User: The target is a DUF4406 domain-containing protein from Actinomycetes: MSKRIYIALPHGYTRETSYAAEDALTLLGYEPANPADNGTNDRANLCMLTQCDGVLLMPGWETSPMSTIAVTVAKHLNIPVGTYDQWSALAATGGQR

The starting antibody Fv is: VH: QVQLQQSGADLVRPGASVKLSCTASGFTVRDFGMHWVKQRPEQGLEWIGRILALHGLIKYAPKFQDKATLTADTSSNTAYLQLSSLTSEDTAVYYCGRSKRLESWGQGTTLTVSS VL: DIVMTQSQKLMSTSVGDRVSITCKASQIINNKLAWYQQKPGQSPKPLIYLASTRDTGVPDRFTGSGSGTDFTLTINNVQSDDLADYFCLQYSGAVSTFGAGTKLELK

Computed backbone of the complex, before any changes:
Amino acid sequence: MSKRIYIALPHGYTRETSYAAEDALTLLGYEPANPADNGTNDRANLCMLTQCDGVLLMPGWETSPMSTIAVTVAKHLNIPVGTYDQWSALAATGGQR
Amino acid sequence: QVQLQQSGADLVRPGASVKLSCTASGFTVRDFGMHWVKQRPEQGLEWIGRILALHGLIKYAPKFQDKATLTADTSSNTAYLQLSSLTSEDTAVYYCGRSKRLESWGQGTTLTVSS
Amino acid sequence: DIVMTQSQKLMSTSVGDRVSITCKASQIINNKLAWYQQKPGQSPKPLIYLASTRDTGVPDRFTGSGSGTDFTLTINNVQSDDLADYFCLQYSGAVSTFGAGTKLELK
Repeated sequence: MSKRIYIALPHGYTRETSYAAEDALTLLGYEPANPADNGTNDRANLCMLTQCDGVLLMPGWETSPMSTIAVTVAKHLNIPVGTYDQWSALAATGGQR
Repeated sequence: QVQLQQSGADLVRPGASVKLSCTASGFTVRDFGMHWVKQRPEQGLEWIGRILALHGLIKYAPKFQDKATLTADTSSNTAYLQLSSLTSEDTAVYYCGRSKRLESWGQGTTLTVSS
Repeated sequence: DIVMTQSQKLMSTSVGDRVSITCKASQIINNKLAWYQQKPGQSPKPLIYLASTRDTGVPDRFTGSGSGTDFTLTINNVQSDDLADYFCLQYSGAVSTFGAGTKLELK
């Protein structure tokens, strides 16, 4: 099963700008979990996060209260948190062959 | 305002190549997935592929893997679809669109391949 | 590839009717499904995304429903302006696929 990766978005994101992150994760072999799909439903987004295998940090994620909360929860649950470059590097070593 | 302006209609000979353009305004092409769609009158819509220039990521539908080449030029804010080894089956209208749900579409470019 | 099947190629209707257009995926795509309307000589117009969310400016009489593999576009109180081709698109993975389309025409 592919790993499911929550996208920690910056404040002021649009659904359309979040799709670039979805495309990147999908092409790396991950399943994206995009909080933009749930809009402002924080309960749904936190529920989704707890079911993920990782978190992708988008540039400026620190400006978003919900992303800050999601990252804090992920760290307490020992869910790996990383940048695009970190997830890309892991996909290259773990997904080779 | 998001707009996608496509190159004009083209008439080409079998065996040639063609490069169709899609110039964006209201957003930066590099930062979005740019998608291409083929439509023949009897065949409906076929997804060709997408390019996400930000990360250098390109994906083609299997049918188009050896037919299409997607590129983007950030300095001109333009996405390109190159079609090679043209046949009559390539006669169609070609659309560009923004993002995976195709929320914005260009006006289409009619390509006619005629011997 | 995920195959999207629109089993009805042509549907005849009358103004004021309720019409349902279906789209079935060959495997689970969750809610990553969009609907488009296309009239002759025009680009496709977005109607619905995420299976049930209307795009900007789309009238309330267009509703999308379904999840997983089975999806429906419902047009309530059909207007003459709704006579068009309708396509579904799955966008759940790296490769997207369209349904073959359903033409809605007046009886």

Where do they meet?

Advisor: Mainly on a helical, acidic face of the target. With each chain numbered sequentially, VH R101 pairs with target E16, VH R50 with D23, VH K100 with E22 and D23, and VL K32 with E22 and D37. CDR-H3 also lies against target Y19, while VH L52 and L57 in CDR-H2 cover A20, A24 and L27. All structures and outcomes here are computed, not measured, and reflect a computational prediction of each variant's interface.

User: The first trial changes E to D at VH position 103 and A to T at VL position 94. What happens?

Advisor: It ranks worse than the start. VH D103, though shorter, still holds a negative charge near target E16. VL T94 in CDR-L3 rests on target T26 and L27, which alanine only grazes. These contacts do not explain the decline.

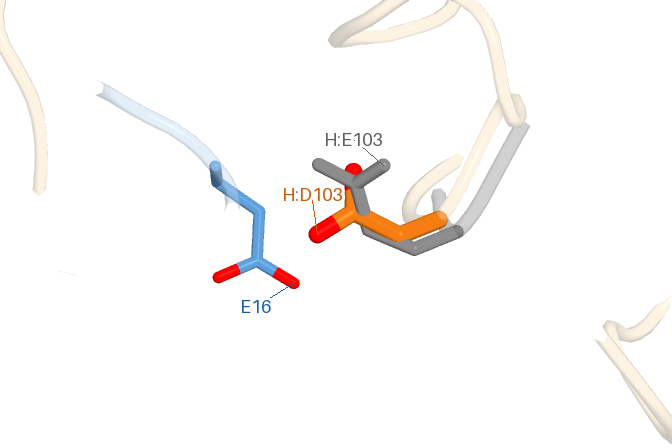
E to D at VH 103 beside target E16, with the old side chain gray, the new one orange and the target blue. In every panel, a dashed line is a polar contact in that particular model; the text follows the consensus of the predictions, so the two can differ.

User: What about F to G at VH position 32, with L to A at VH position 57?

Advisor: Predicted affinity decreases sharply. VH F32 in CDR-H1 lies against target E16 and T17, whereas glycine only brushes A20. VH A57 gives up target A24 and scarcely reaches L27. Losing so much nonpolar surface probably outweighs the contacts gained nearby.

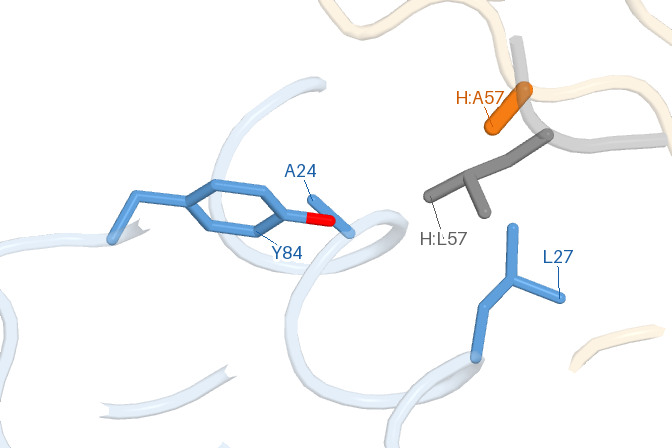
L to A at VH 57, with target A24, L27 and Y84.

User: And L to I at VH position 57, with S to R at VH position 99?

Advisor: The calculation strongly disfavors it. The original VH L57 covers target A24 and L27, and VH S99 sits against Y19. The variant cannot be placed reliably, so there are no new contacts to compare.

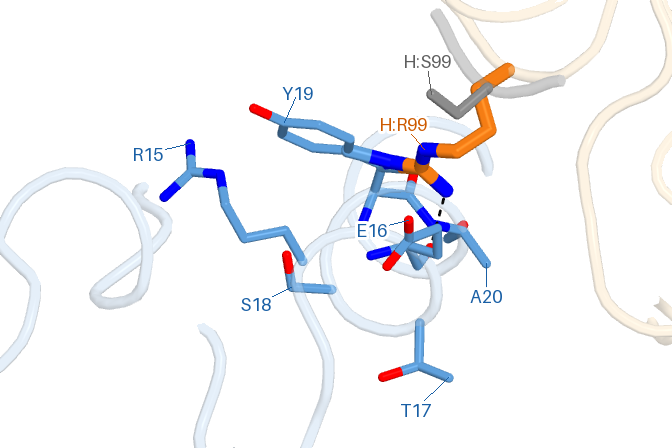
S to R at VH 99, with target R15 through A20.

User: How about R to Y at VH position 50 and L to T at VH position 52?

Advisor: This ranks far lower, and its placement is also uncertain. Tyrosine cannot keep the salt bridge to target D23, and threonine offers A20 and A24 less nonpolar surface than leucine. Either loss could matter.

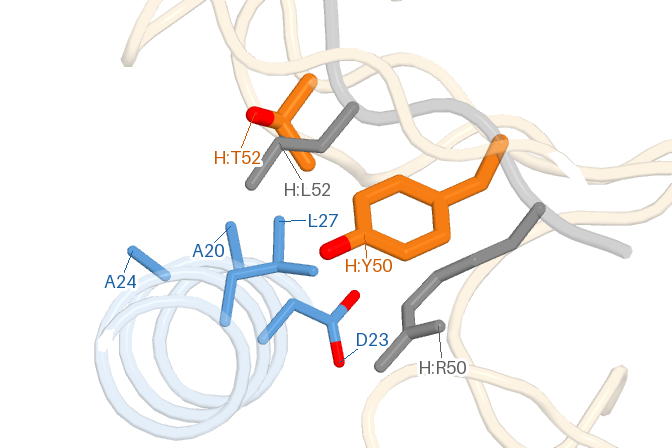
R to Y at VH 50 and L to T at VH 52, with target A20, D23, A24 and L27.

User: Next is F to I at VH position 32, with L to E at VH position 52.

Advisor: The pair is predicted to be damaging. VH I32 keeps target E16 but loses T17, and VH E52 keeps A20 but loses A24. Glutamate also brings negative charge to an acidic face, plausibly adding to the cost.

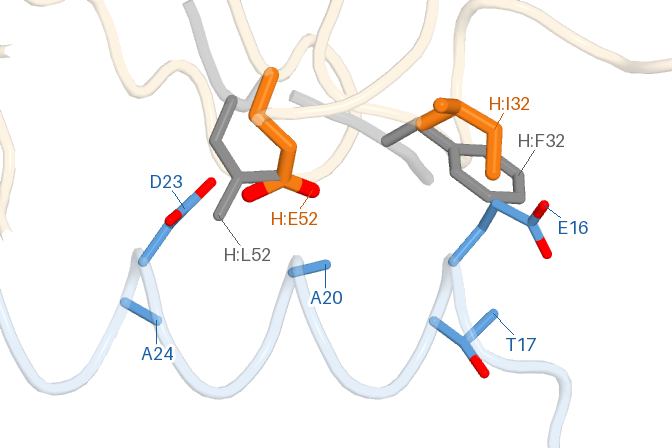
F to I at VH 32 and L to E at VH 52, with target E16, T17, A20, D23 and A24.

User: What of L to I at VH position 52 and A to S at VL position 94?

Advisor: It ranks far worse, with no dependable model of the complex. Isoleucine branches closer to the backbone and may fit target A20 and A24 less well than leucine. VL A94 only skims T26 and L27, but its replacement could also contribute.

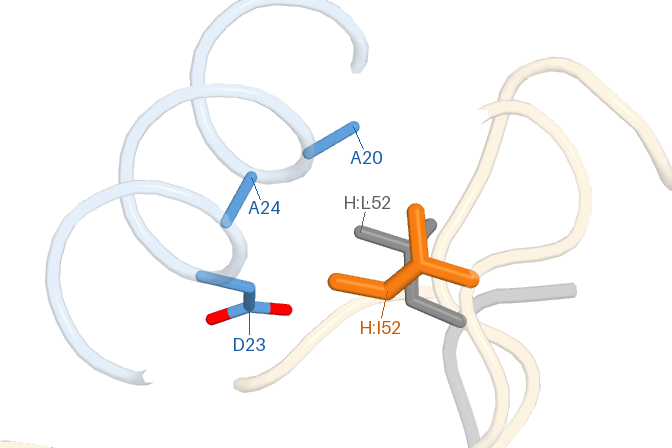
L to I at VH 52, with target A20, D23 and A24.

User: Suppose R goes to Y at VH position 50, and S to Y at VH position 99.

Advisor: Predicted affinity falls steeply. VH Y50 trades the salt bridge with target D23 for a hydrogen bond to its backbone and contact with L27. VH Y99 reaches beyond Y19 to D23 and hydrogen-bonds to E22, while VH K100 loses its salt bridges. The rings apparently fail to repay the charge pairs lost.

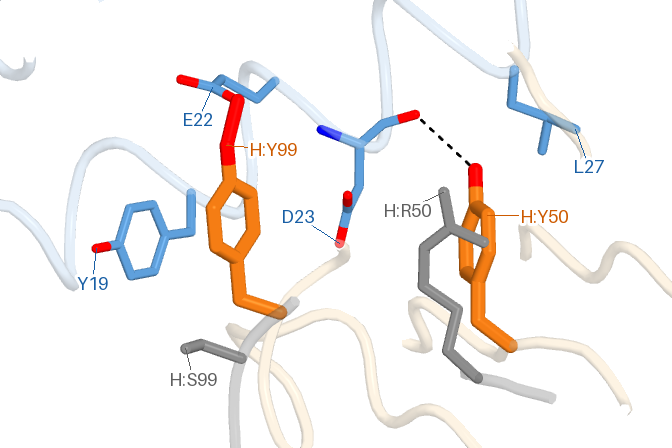
R to Y at VH 50 and S to Y at VH 99, with target Y19, E22, D23 and L27.

User: And K to I at VH position 100, with G to R at VL position 93?

Advisor: This ranks far better and becomes the running best, carrying both mutations forward. VH I100 gives up lysine's salt bridges but lies against target Y19, E22, D23 and T26, and its backbone hydrogen-bonds to D23. VH H35 gains a hydrogen bond to D23, and VH R50 one to T26. A close fit may matter more than charge at this position. VL R93, like the glycine, hardly meets T26, though its share cannot be separated.

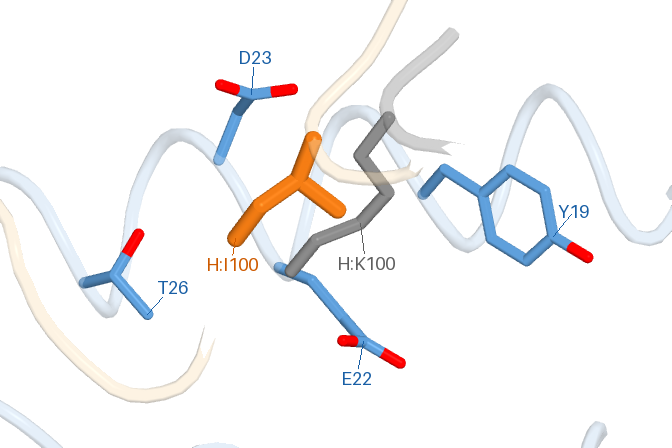
K to I at VH 100, with target Y19, E22, D23 and T26.

User: From there, what about I to N at VH position 100 and D to Y at VL position 55?

Advisor: The pair is predicted to be advantageous, and both mutations enter the running best. VH N100 lets go of target Y19, keeps the other contacts and adds a hydrogen bond to T26, while VH R50 loses its own. A small amide plausibly suits this polar patch. VL K32 gains target E31 and the P32 backbone. VL 55 in CDR-L2 has no lasting target contact before or after, but removing an acid could help indirectly.

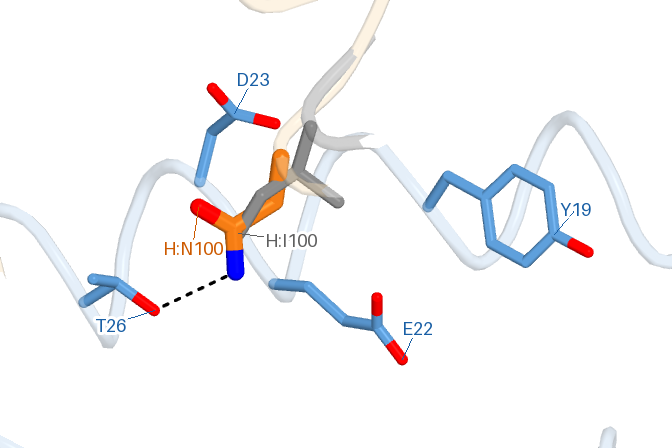
I to N at VH 100, with target Y19, E22, D23 and T26.

User: Then F to Y at VH position 32, with N to L at VH position 100?

Advisor: It ranks below the running best. VH F32 by now also touches target A20, which tyrosine does not. VH L100 keeps the backbone bond to D23 but loses its packing there and the hydrogen bond to T26, a possible source of the decline.

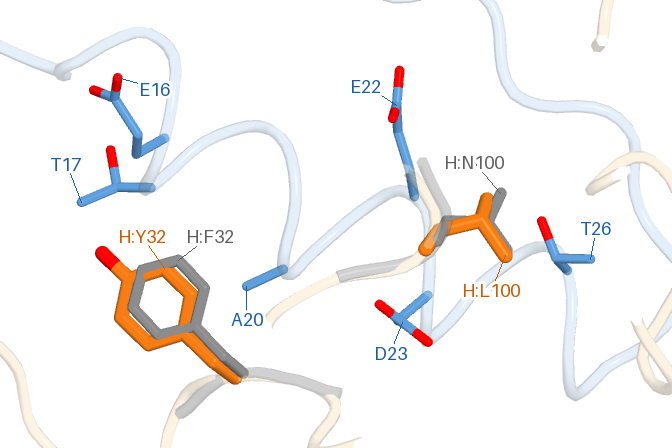
N to L at VH 100 and F to Y at VH 32, with target E16, T17, A20, E22, D23 and T26.

User: What if F to Y at VH position 32 comes with L to T at VH position 57?

Advisor: This is predicted to be tolerated, ranking about level, and the running best stays. VH Y32 holds target T17 and A20 but not E16. VH T57 only brushes L27, which leucine covers, and Y84. Unless the effects cancel, both positions have some latitude, which points toward VH L100 as the previous trial's problem.

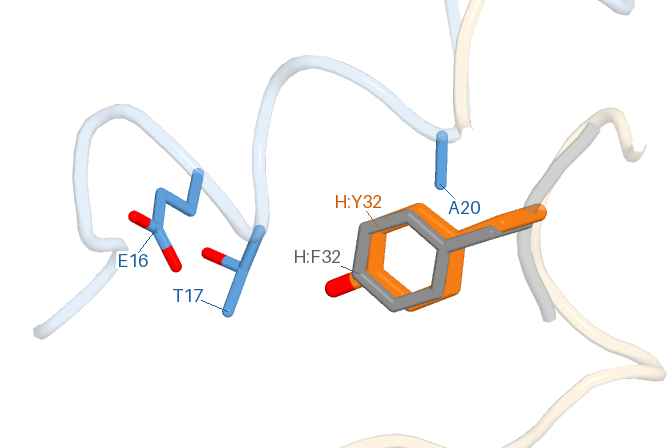
F to Y at VH 32, with target E16, T17 and A20.

User: How about H to R at VH position 35 and A to N at VL position 94?

Advisor: The calculation heavily disfavors them. VH R35 turns histidine's hydrogen bond with target D23 into a salt bridge. VL N94 extends alanine's contact with L27 to T26 and hydrogen-bonds to the backbone of both. However, VH L52 loses D23 and A24, and VH R50 loses L27, so the larger side chains may disturb the neighboring fit.

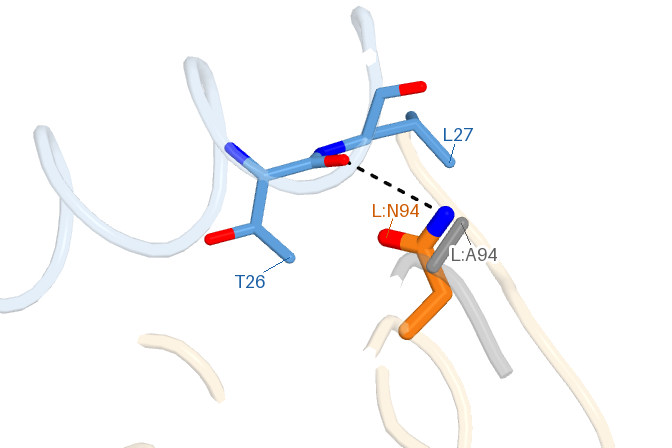
A to N at VL 94, with target T26 and L27.

User: And F to Y at VH position 32, with R to L at VH position 50?

Advisor: Predicted affinity decreases. VH Y32 loses target A20. VH L50 keeps L27 but cannot pair with D23, and VH N100 loses its bond to T26. Since VH Y32 appears tolerated elsewhere, the missing arginine is the likelier cause.

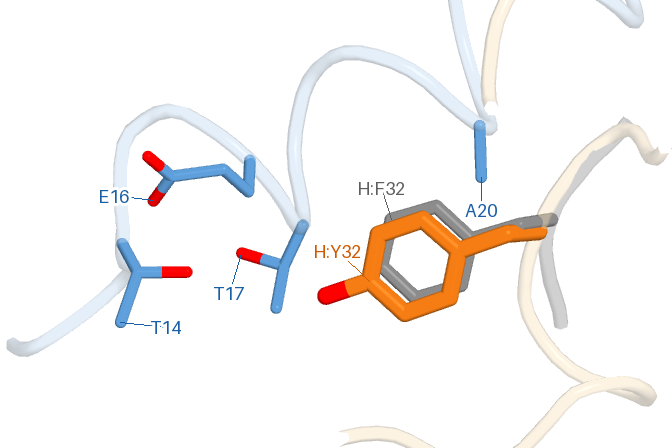
F to Y at VH 32, with target T14, E16, T17 and A20.

User: What about R to P at VH position 98 and L to Y at VL position 50?

Advisor: It ranks far lower. Proline loses arginine's faint contact with target E16, and VL Y50 rests on D37 as leucine does. More telling, VH N100 loses its packing on E22 and T26 and its backbone bond to D23, suggesting that CDR-H3 shifts.

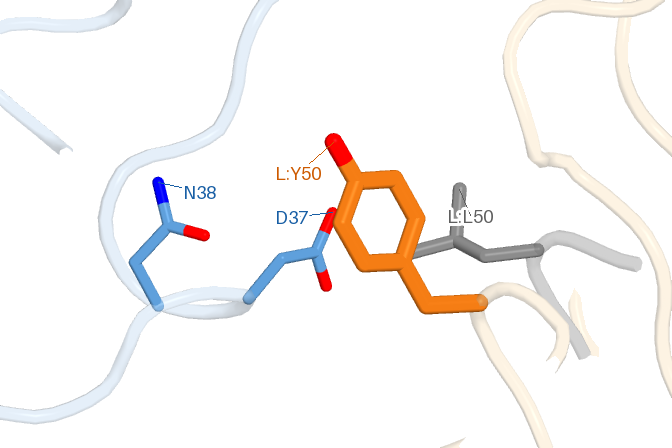
L to Y at VL 50, with target D37 and N38.

User: Next is S to R at VH position 99, with Y to D at VL position 49.

Advisor: This is predicted to be very damaging. VH R99 stays on target Y19 and gains a salt bridge to E22, but VH N100 loses E22 and VH H35 its bond to D23. In the framework, VL D49 gives up tyrosine's hydrogen bond to target R15 without forming a charge pair. Either crowding in CDR-H3 or that lost bond could be responsible.

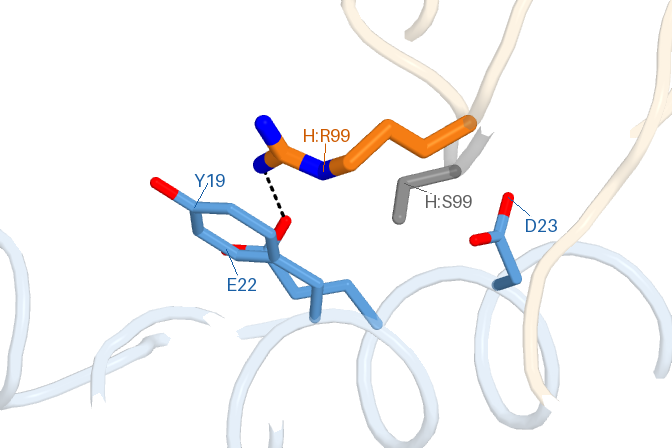
S to R at VH 99, with target Y19, E22 and D23.

User: And H to Y at VH position 55, with N to L at VH position 100?

Advisor: The variant ranks worse. VH Y55 keeps target Y84 and adds A24, but VH L100 again loses the packing on D23 and the hydrogen bond to T26. The repeat supports a preference for asparagine without isolating it.

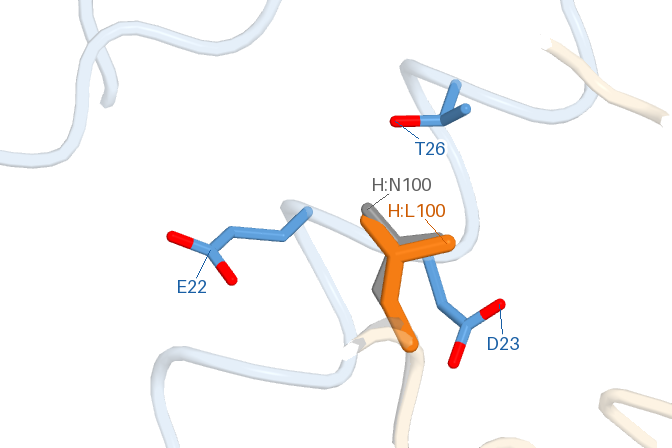
N to L at VH 100, with target E22, D23 and T26.

User: What of R to Y at VH position 98, with L to Y at VL position 50?

Advisor: Predicted affinity drops a long way. VH Y98 grazes target Y19 as well as E16, and VL Y50 stays on D37. Meanwhile VH H35 loses its bond to D23, and VH N100 its bond to T26. Both trials with VL Y50 also replace VH R98, so either change may unsettle the interface.

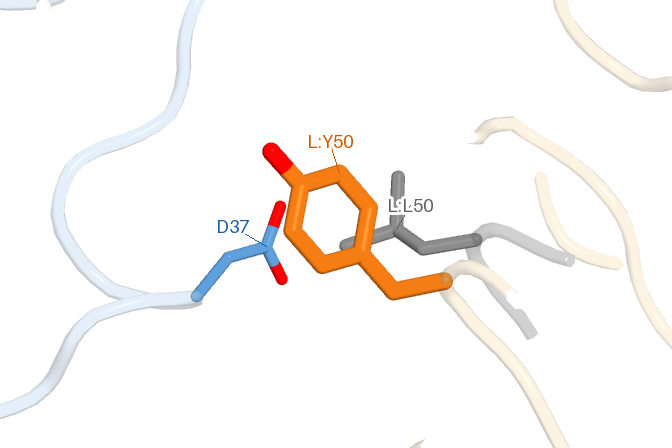
L to Y at VL 50, with target D37.

User: Which design comes out best overall?

Advisor: The one from the ninth trial, which ranks far better than the start and has a confidently predicted interface. It carries K to N at VH position 100, G to R at VL position 93 and D to Y at VL position 55.

Its sequence is: VH: QVQLQQSGADLVRPGASVKLSCTASGFTVRDFGMHWVKQRPEQGLEWIGRILALHGLIKYAPKFQDKATLTADTSSNTAYLQLSSLTSEDTAVYYCGRSNRLESWGQGTTLTVSS VL: DIVMTQSQKLMSTSVGDRVSITCKASQIINNKLAWYQQKPGQSPKPLIYLASTRYTGVPDRFTGSGSGTDFTLTINNVQSDDLADYFCLQYSRAVSTFGAGTKLELK

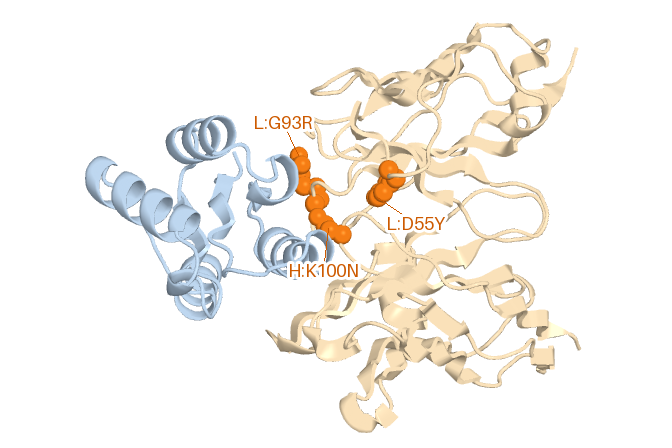
The whole final complex, with the target pale blue, the binder pale orange and the side chains that differ from the start as orange spheres.

User: So what does this target want from a binder?

Advisor: Mutations come in pairs, so single-position preferences are inferences. The predictions favor a polar network around target D23 and T26: arginine at VH 50, histidine at VH 35 and a compact hydrogen-bonding residue such as asparagine at VH 100. Around it, they favor leucine at VH 52 over target A24 and L27, an aromatic ring at VH 32 near T17 and A20, and small residues at VH 99 and VL 94. The best design also keeps VH R101 paired with target E22 and D37, and VL Y49 bonded to R15.

The calculation disfavors variants that remove VH R50 or L52, replace VH R98 and VL L50 together, strip the bulk from VH 32 and 57, or put large side chains at VH 35 or 99. Even on this acidic face, an added salt bridge is not predicted to pay when the surrounding fit suffers.